# Reshaping a minibinder against adenylate kinase

The target was a bacterial adenylate kinase.

Target sequence: MNILMFGPNGSGKGTQGSLIKGKYNLAHIESGGIFREHIGQGTELGKKAKEYIDRGDLVPDDVTIPMVLETLKDKGKDGWLLDGFPRNMVQAQKLWEALQEAGMKLDYVVEILLPRETAKNRIMGRRLCVNDPNHPNNIFIDAIKPNGDKCRVCGGDLKSRADDQDEGAINKRHDIYYDTTTGTLAAAYFYKDLAAKGQTKYIELNGEGSIDSIKQTLLNQLP

Starting binder: MPDFTAVLDFLDQVFEEMSIDDEPFRELRRIFRELARAWERGDEDRANRMLERARERLRRLEGSSGAERPSVRFIRFLAELFLRKVERVRRQ

In silico complex, binder last:
């Protein structure tokens, strides 16, 4: 079973991806990990990618797409979950062409729908417990809202991360994601159009729901 | 000033995808974001300060107990390549 995941920063995409990966025993493949593996191992494609990065250039899709495909073939023989790629419409089209050439099916495309303002608030609302970073606290998520200024789990002090308060960086990432013309949502909609032609299946998840409700909606649409 | 915005955006994407939450790496990510902003504004003095801070942070990461993790080594590798490119351009 081969799956693409789409969702903005702040949507809980990682939580749903971990659930699917565990339930269906899928290889979870992220674009950063693909680059790390190919460059770190010194594959022919990794050497070529390194040459571009050495010059301060972006790695072109003619190198990136083959790297993605080789990783899918190598690690995803029994099914894969691809996350963080494609990021734009052109990459989506090229990935689809490469999957067809390789004889790989794309069984599902999953999109977590979340309004841009809600996604931004969820990032900025994150609070870290000083006693345990795994204690969930978010001032914009009712189910995990802090107890006043204190951790909802242990009563310890809370702090915010400077990265989560960087509105400029959040907006820049969300400008790319929510761009329906050439960006990441345009990529998702390319696959949604393919699903309308019967070439894949498109699953929309209401990202404003609880973790459990999103999970149940997703599992009801998978085998 | 040459436009390194695209390379800095790529580095930021790699930081995000690696899910590295350790404070030293989050600090390095913040330094690269500010370097990108200084570059876009043409603020050479601030860009120079951010370059120096990035190098100092990378040196501390090399000596840390977590330095051998594959994701850490990859982030350091990318960051060092980028800094060398920026420094070559500045020496013109």
């Amino acid at each position: 079973m081969n799956i693409l995941m789409f969702g903005p920063n702040g949507s809980g995409k990682g939580t749903q991806g971990s659930l699917i990966k565990g339930k269906y025993n899928l290889a979870h493949i992220e674009s950063g990990g693909i680059f790390r593996e190919h460059i770190g191992q010194g594959t022919e494609l990794g050497k070529k990618a390194k040459e571009y990065i050495d010059r301060g250039d972006l790695v072109p899709d003619d190198v990136t797409i083959p790297m993605v495909l080789e990783t899918l073939k190598d690690k995803g023989k029994d099914g894969w979950l691809l996350d963080g790629f494609p990021r734009n419409m052109v990459q989506a089209q090229k990935l689809w062409e490469a999957l067809q050439e390789a004889g790989m099916k794309l069984d599902y495309v999953v999109e977590i729908l979340l309004p841009r303002e809600t996604a931004k608030n969820r990032i900025m609302g994150r609070r870290l417990c000083v006693n345990d970073p795994n204690h969930p606290n978010n001032i914009f998520i009712d189910a995990i809202k802090p107890n006043g200024d204190k951790c909802r789990v242990c009563g310890g002090d809370l702090k915010s991360r400077a990265d989560d308060q960087d509105e400029g960086a959040i907006n820049k990432r969300h400008d790319i994601y929510y761009d329906t013309t050439t960006g990441t949502l345009a990529a998702a909609y390319f696959y949604k159009d393919l699903a309308a032609k019967g070439q894949t299946k498109y699953i929309e998840l209401n990202g404003e729901g609880s973790i459990d409700s999103i999970k149940q909606t997703l599992l009801n649409q998978l085998p | 000033m040459p436009d390194f915005t695209a390379v800095l955006d790529f580095l930021d994407q790699v930081f995000e995808e690696m899910s590295i939450d350790d404070e030293p790496f989050r600090e390095l990510r913040r330094i690269f974001r500010e370097l990108a902003r200084a570059w876009e504004r043409g603020d050479e003095d601030r860009a120079n300060r951010m370059l120096e801070r990035a190098r100092e942070r990378l040196r501390r990461l090399e000596g840390s107990s977590g330095a051998e993790r594959p994701s850490v080594r990859f982030i350091r590798f990318l960051a060092e390549l980028f800094l060398r490119k920026v420094e070559r351009v500045r020496r013109q």

All structures and changes in binding described here were computed, not measured.

## The first helix and the target's Gly56 loop

The first step changed binder valine 7 to arginine. The valine had rested against the target's Gly56 and Asp57. In the model, this appeared to leave the binder no better or worse at binding, and it was not kept. Arg7 formed a salt bridge with Asp57 and a hydrogen bond to the Gly56 backbone, but binder Glu16 and Arg33 each lost a polar contact, perhaps cancelling the gain.

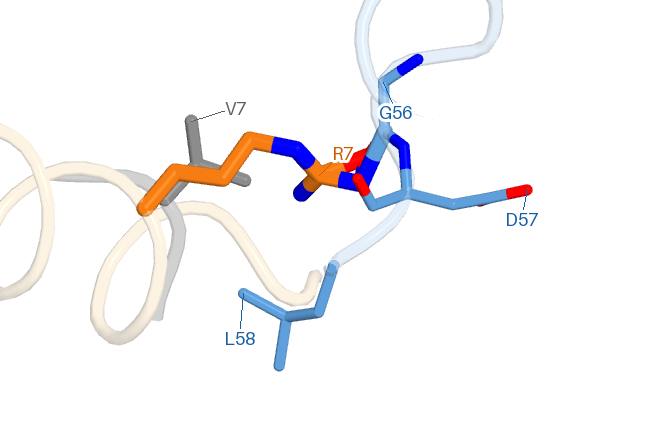
Valine 7 to arginine, with the old side chain gray, the new one orange, and target Gly56, Asp57 and Leu58 blue. Each close-up shows one of several predicted models, with close polar atoms joined by dashes; the text goes by what most predictions agree on, which may be fewer bonds.

## The aromatic and charged contacts

The next step changed valine 14 to tyrosine and phenylalanine 77 to tyrosine. Val14 had made no lasting contact, while Phe77 lay against target Ile39 and Lys50. The pair was a predicted improvement for binding and became the working design. Tyr14 reached target Gly32, and Tyr77 stayed on Lys50, left Ile39 and hydrogen-bonded to Asp54. Either the added bulk at 14 or the hydroxyl at 77 could have been responsible.

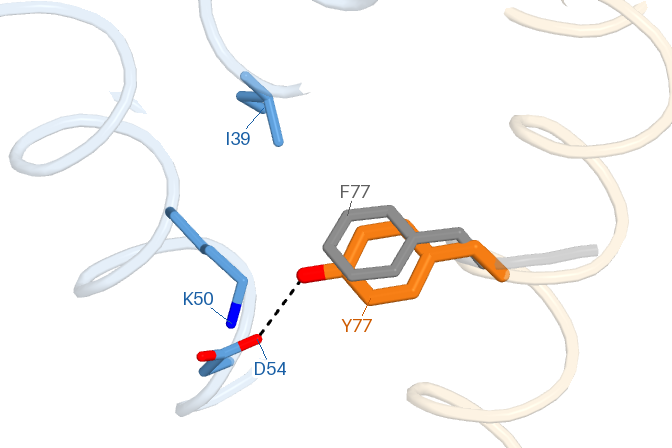
Phenylalanine 77 to tyrosine, with target Ile39, Lys50 and Asp54.

Arginine 33 to tyrosine came with lysine 85 to tyrosine. Arg33 had paired with target Asp166 and touched Ala169, and Lys85 had leaned on target Arg55, hydrogen-bonding to its backbone. The replacements seemed to hurt predicted binding badly and were dropped. The model could no longer place the binder reliably. Rigid, neutral rings probably could not stand in for flexible, positive side chains at one or both sites.

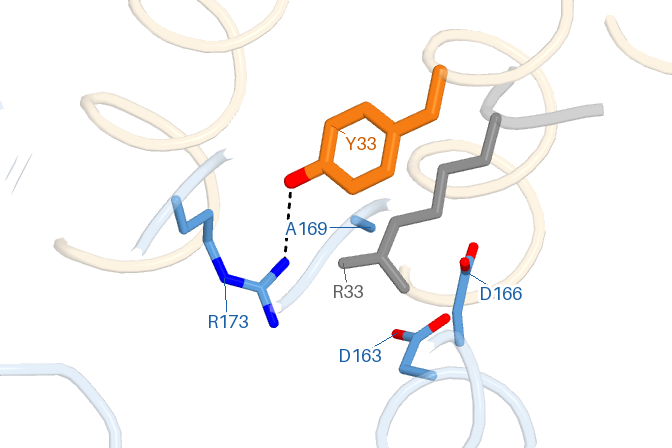
Arginine 33 to tyrosine, with target Asp163, Asp166, Ala169 and Arg173.

Another step combined glutamate 16 to arginine with arginine 26 to glutamine. Glu16 had formed a salt bridge with target Arg173, and Arg26 one with Asp163, despite lying near the positive Arg161. The binder was now predicted to bind far less readily, and neither replacement stayed. No dependable complex emerged. Both bridges were forfeited, and Arg16 may also have been repelled by Arg173.

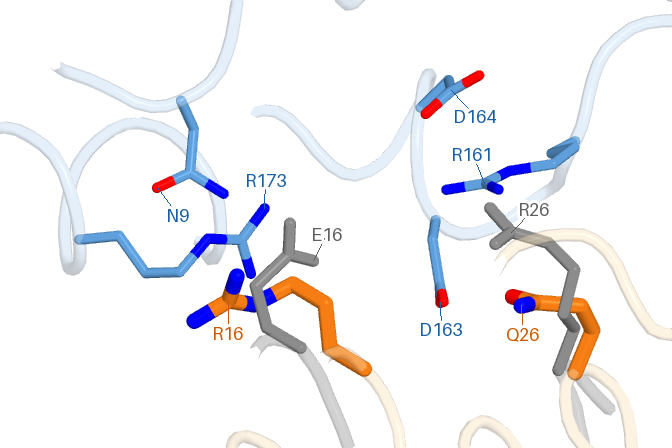
Glutamate 16 to arginine and arginine 26 to glutamine, with target Arg161, Asp163 and Arg173.

Aspartate 9 to asparagine altered a binder residue that had paired with target Lys172. In the model, it left the binder worse at binding and was set aside. The binder's placement became uncertain. Asparagine has nearly the shape of aspartate without the charge, so the lost attraction was the likely cause.

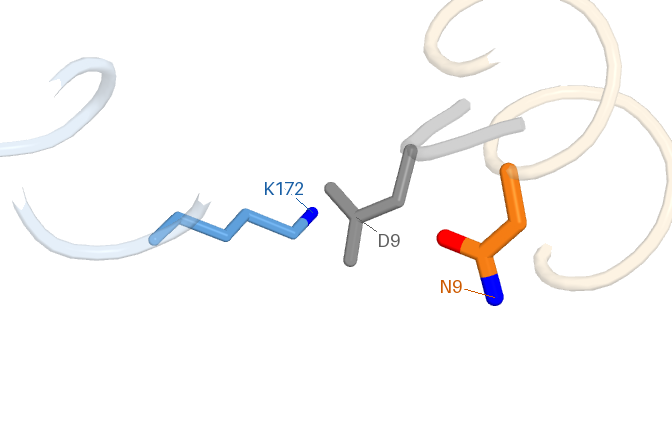
Aspartate 9 to asparagine, with target Lys172.

Valine 7 to arginine returned, now in the design carrying both tyrosines, where the valine touched only target Gly56. Here it was a predicted setback and was discarded. With no trustworthy arrangement to inspect, the cause was unclear, but a replacement that had been neutral in one background was costly in another.

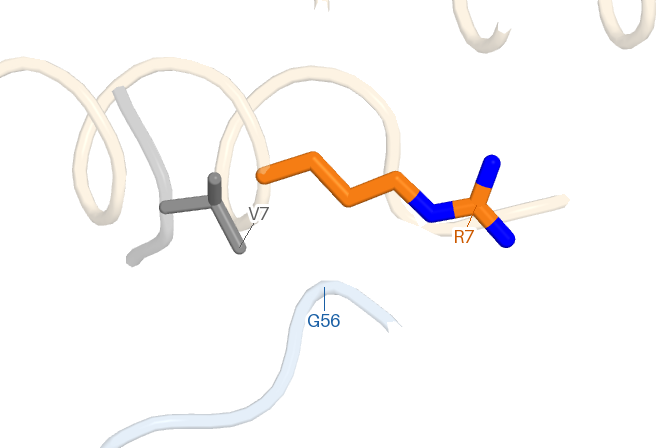
Valine 7 to arginine, with target Gly56.

## The binder's loop and the neighbouring helix

Aspartate 21 to glutamate lengthened a binder loop residue that had no stable contact in the working design. It seemed to help predicted binding and was carried forward. Glu21 made no stable contact either, so the contacts did not explain the gain.

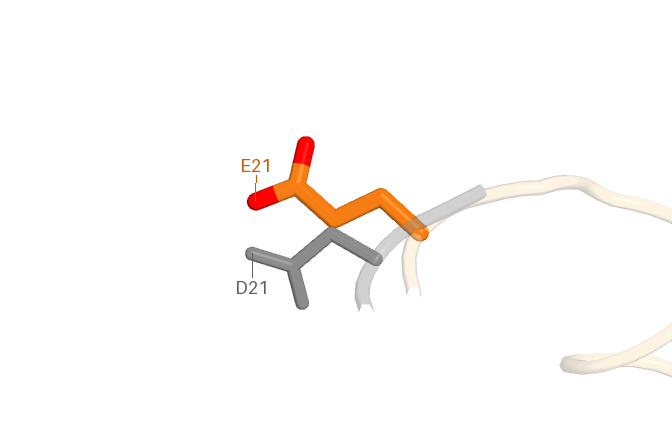
Aspartate 21 to glutamate, with no target residue close enough to be drawn.

The following step changed phenylalanine 10 to tryptophan, where the original ring had rested on target Phe35. The binder was now expected to bind much less readily, so Phe10 stayed. The model found no convincing fit, possibly because the broad double ring was hard to accommodate.

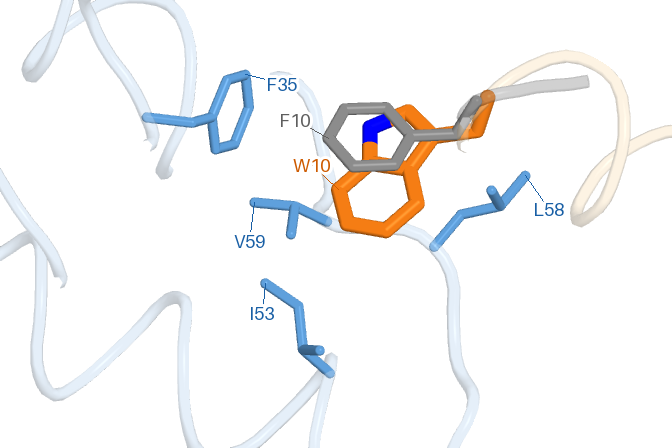
Phenylalanine 10 to tryptophan, with target Phe35, Ile53, Leu58 and Val59.

Phenylalanine 10 to arginine was then joined with arginine 37 to threonine, removing the ring on target Phe35 and a salt bridge to Asp166. In the model, the binder appeared no better or worse at binding, and the working design stood. The binder shifted, with Arg10 lying on target Leu58 and hydrogen-bonding to the Gly56 backbone, while Thr37 lost touch. Binder Asp12 swapped Arg173 for Lys172, and Tyr14 reached Ile53 and the Asp57 backbone. A flexible arginine may have adapted where tryptophan could not, with new contacts offsetting the losses.

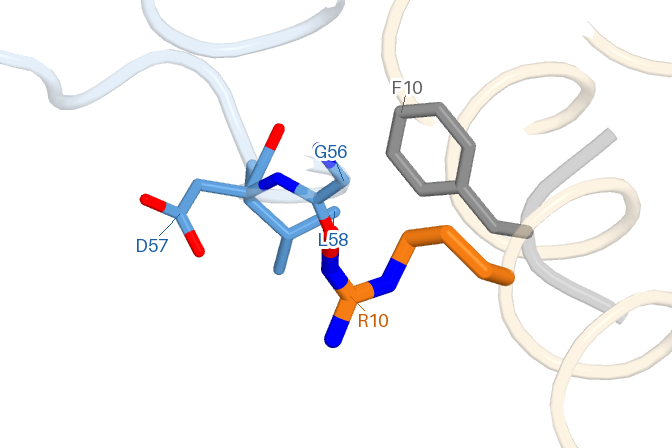
Phenylalanine 10 to arginine, with target Gly56, Asp57 and Leu58, and the old binder laid onto the new pose.

Methionine 18 to leucine changed a loop residue that had nestled against target Glu30 and Gly32. It was a large predicted setback and was not retained. No reliable complex was found. Leucine is also hydrophobic, but its shorter, forked side chain may have matched this surface poorly.

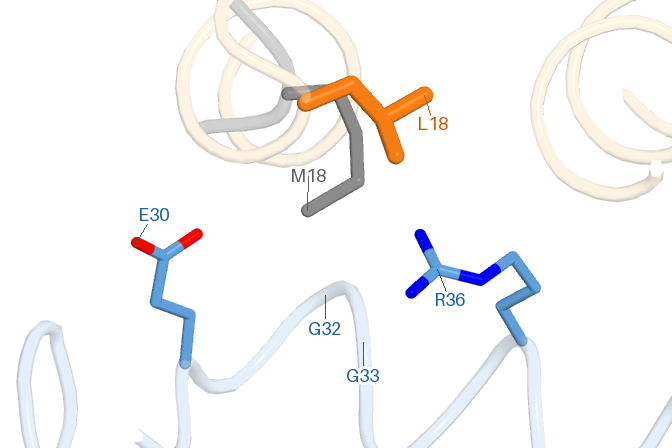
Methionine 18 to leucine, with target Glu30, Gly32, Gly33 and Arg36.

## The fourth helix against Ile53 and Asp54

Valine 7 to threonine was paired with leucine 81 to phenylalanine. Val7 had only grazed target Gly56, Asp57 and Leu58, whereas Leu81 sat on Ile53 and Asp54. The pair seemed to hurt predicted binding and was dropped. Thr7 made no lasting contact, and Phe81 kept Asp54 but lost Ile53. The ring may have been too bulky, though the threonine could have contributed.

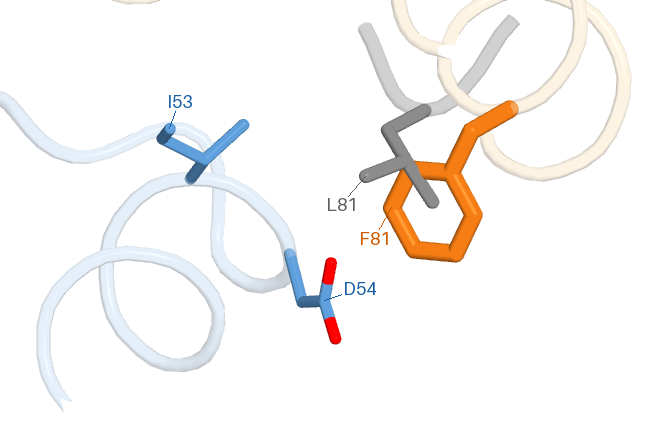
Leucine 81 to phenylalanine, with target Ile53 and Asp54.

Leucine 81 to alanine then altered the same contact with Ile53 and Asp54 on its own. The binder was now predicted to bind far more readily, and this became the working design. Ala81 still touched Ile53, and binder Tyr77 gained packing against Asp54. A small side chain probably let the helix settle more snugly, which also fitted the result with phenylalanine.

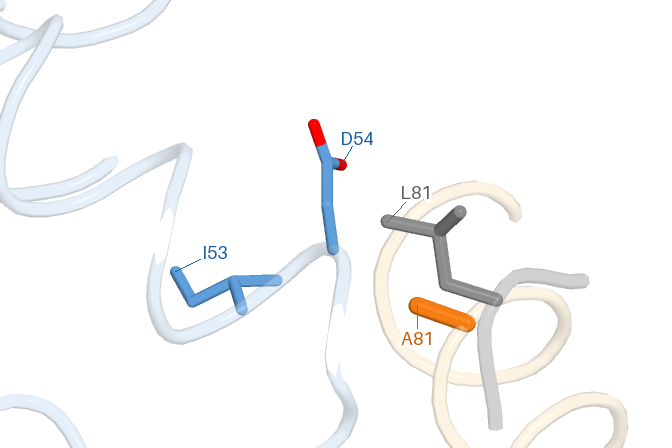
Leucine 81 to alanine, with target Ile53 and Asp54.

## Around the target's Phe35 and Leu58

Methionine 18 to phenylalanine came with arginine 26 to leucine. Met18 by then only brushed target Gly33 and Arg36, while Arg26 still bridged to Asp163 near Arg161. In the model, the pair left the binder better at binding, and both were kept. Phe18 spread over target Ser31, Gly32 and Phe35, and Leu26 scarcely reached Asp163. The binder shifted, moving Phe10 from Phe35 to Gly56, Asp9 onto Leu58 and Asp12 into a bridge with Lys172. A flat ring may have covered the surface that leucine at 18 could not, but relief of repulsion from Arg161 was also plausible.

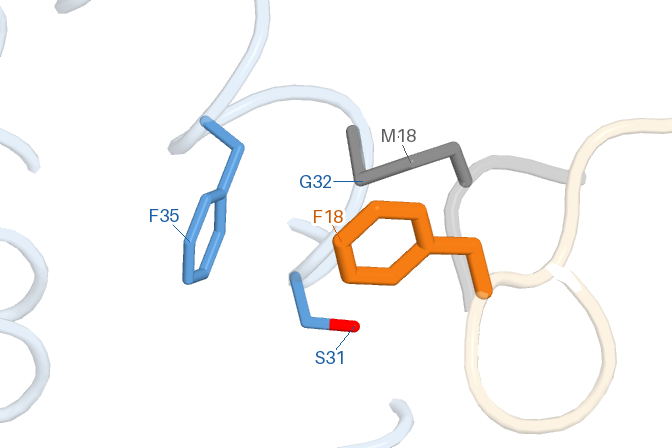
Methionine 18 to phenylalanine, with target Ser31, Gly32 and Phe35, and the old binder laid onto the new pose.

Phenylalanine 10 to tryptophan was tried again, with the original ring now on target Gly56. It was a large predicted setback and was discarded. Trp10 reached Ile53, Leu58 and Val59, but the binder moved. Its Gln13 gained target Arg87 and its Tyr14 gained Phe35, while Asp9 and Gln13 left Leu58 and Asp12 lost Lys172. The larger ring apparently made its contacts by displacing a better arrangement.

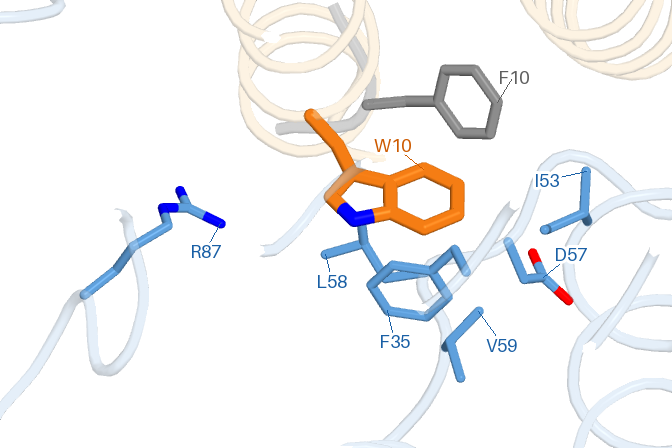
Phenylalanine 10 to tryptophan, with target Ile53, Leu58 and Val59, and the old binder laid onto the new pose.

Valine 7 to arginine was also combined with glutamate 16 to aspartate. Val7 had no lasting contact, and Glu16 only skimmed target Arg173. Together they seemed to hurt predicted binding severely, and neither was kept. Arg7 bridged to target Asp57 and engaged Gly56 and Leu58, while Asp16 bridged to Arg173. The binder shifted, Asp9 trading Leu58 for Lys172, Phe10 trading Gly56 for Leu58, and Asp12 trading Lys172 for Arg173. The extra salt bridges may have drawn the helix into a poorer position, though neither replacement could be singled out.

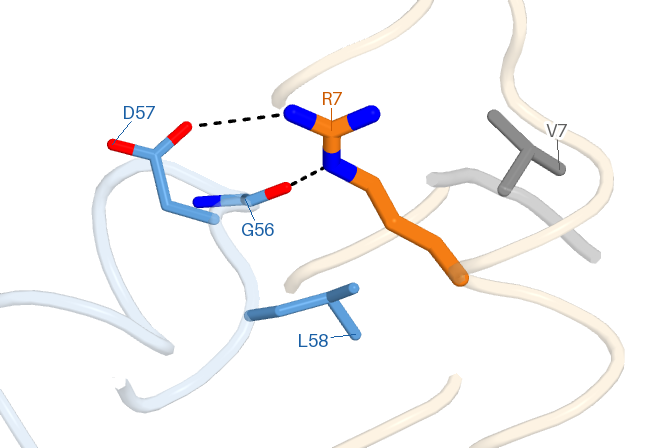
Valine 7 to arginine, with target Gly56, Asp57 and Leu58, and the old binder laid onto the new pose.

## What the target wants from a binder

The best design carried Tyr14, Phe18, Glu21, Leu26, Tyr77 and Ala81. It was predicted to bind far better than the start, with a confidently modelled interface.

Final binder: MPDFTAVLDFLDQYFEEFSIEDEPFLELRRIFRELARAWERGDEDRANRMLERARERLRRLEGSSGAERPSVRFIRYLAEAFLRKVERVRRQ

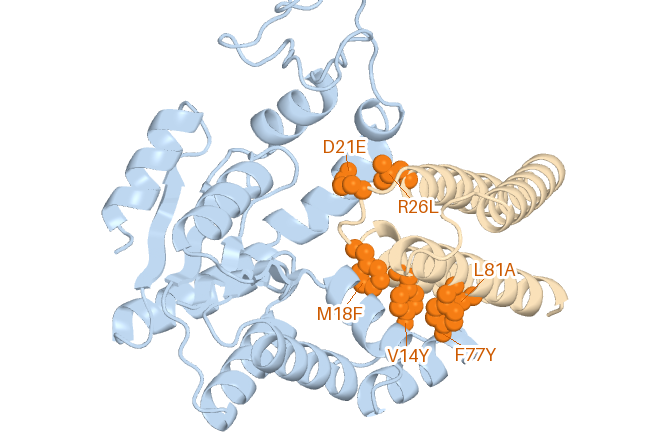
The whole final complex, with the target pale blue, the binder pale orange and side chains differing from the start as orange spheres.

The predictions favored aromatic side chains over the target's nonpolar surface, with a small residue at binder position 81. In the final model, Tyr14 covered target Ile53, Leu58 and Val59 and hydrogen-bonded to that loop's backbone. Binder Phe18 and Phe74 met target Phe35, while Tyr77 spanned Ile39, Lys50 and Ile53 and hydrogen-bonded to Asp54.

They also favored complementary charges around these rings. Binder Asp12 and Glu21 paired with target Lys172 and Arg161. Binder arginines 29, 30, 33 and 37 served the acidic patch of Asp163 and Asp166, and Arg84 met Asp54. Binder Lys85 and Arg88 hydrogen-bonded to the backbone of target Gly56 and Arg55.

The predictions argued against tryptophan at binder position 10, leucine at 18 and asparagine at 9, and more tentatively against bulk at 81, charge reversal at 16 and paired tyrosines at 33 and 85. Arginine at 7 never improved predicted binding, even when it made a salt bridge. A new contact was best judged by what happened to the rest of the interface.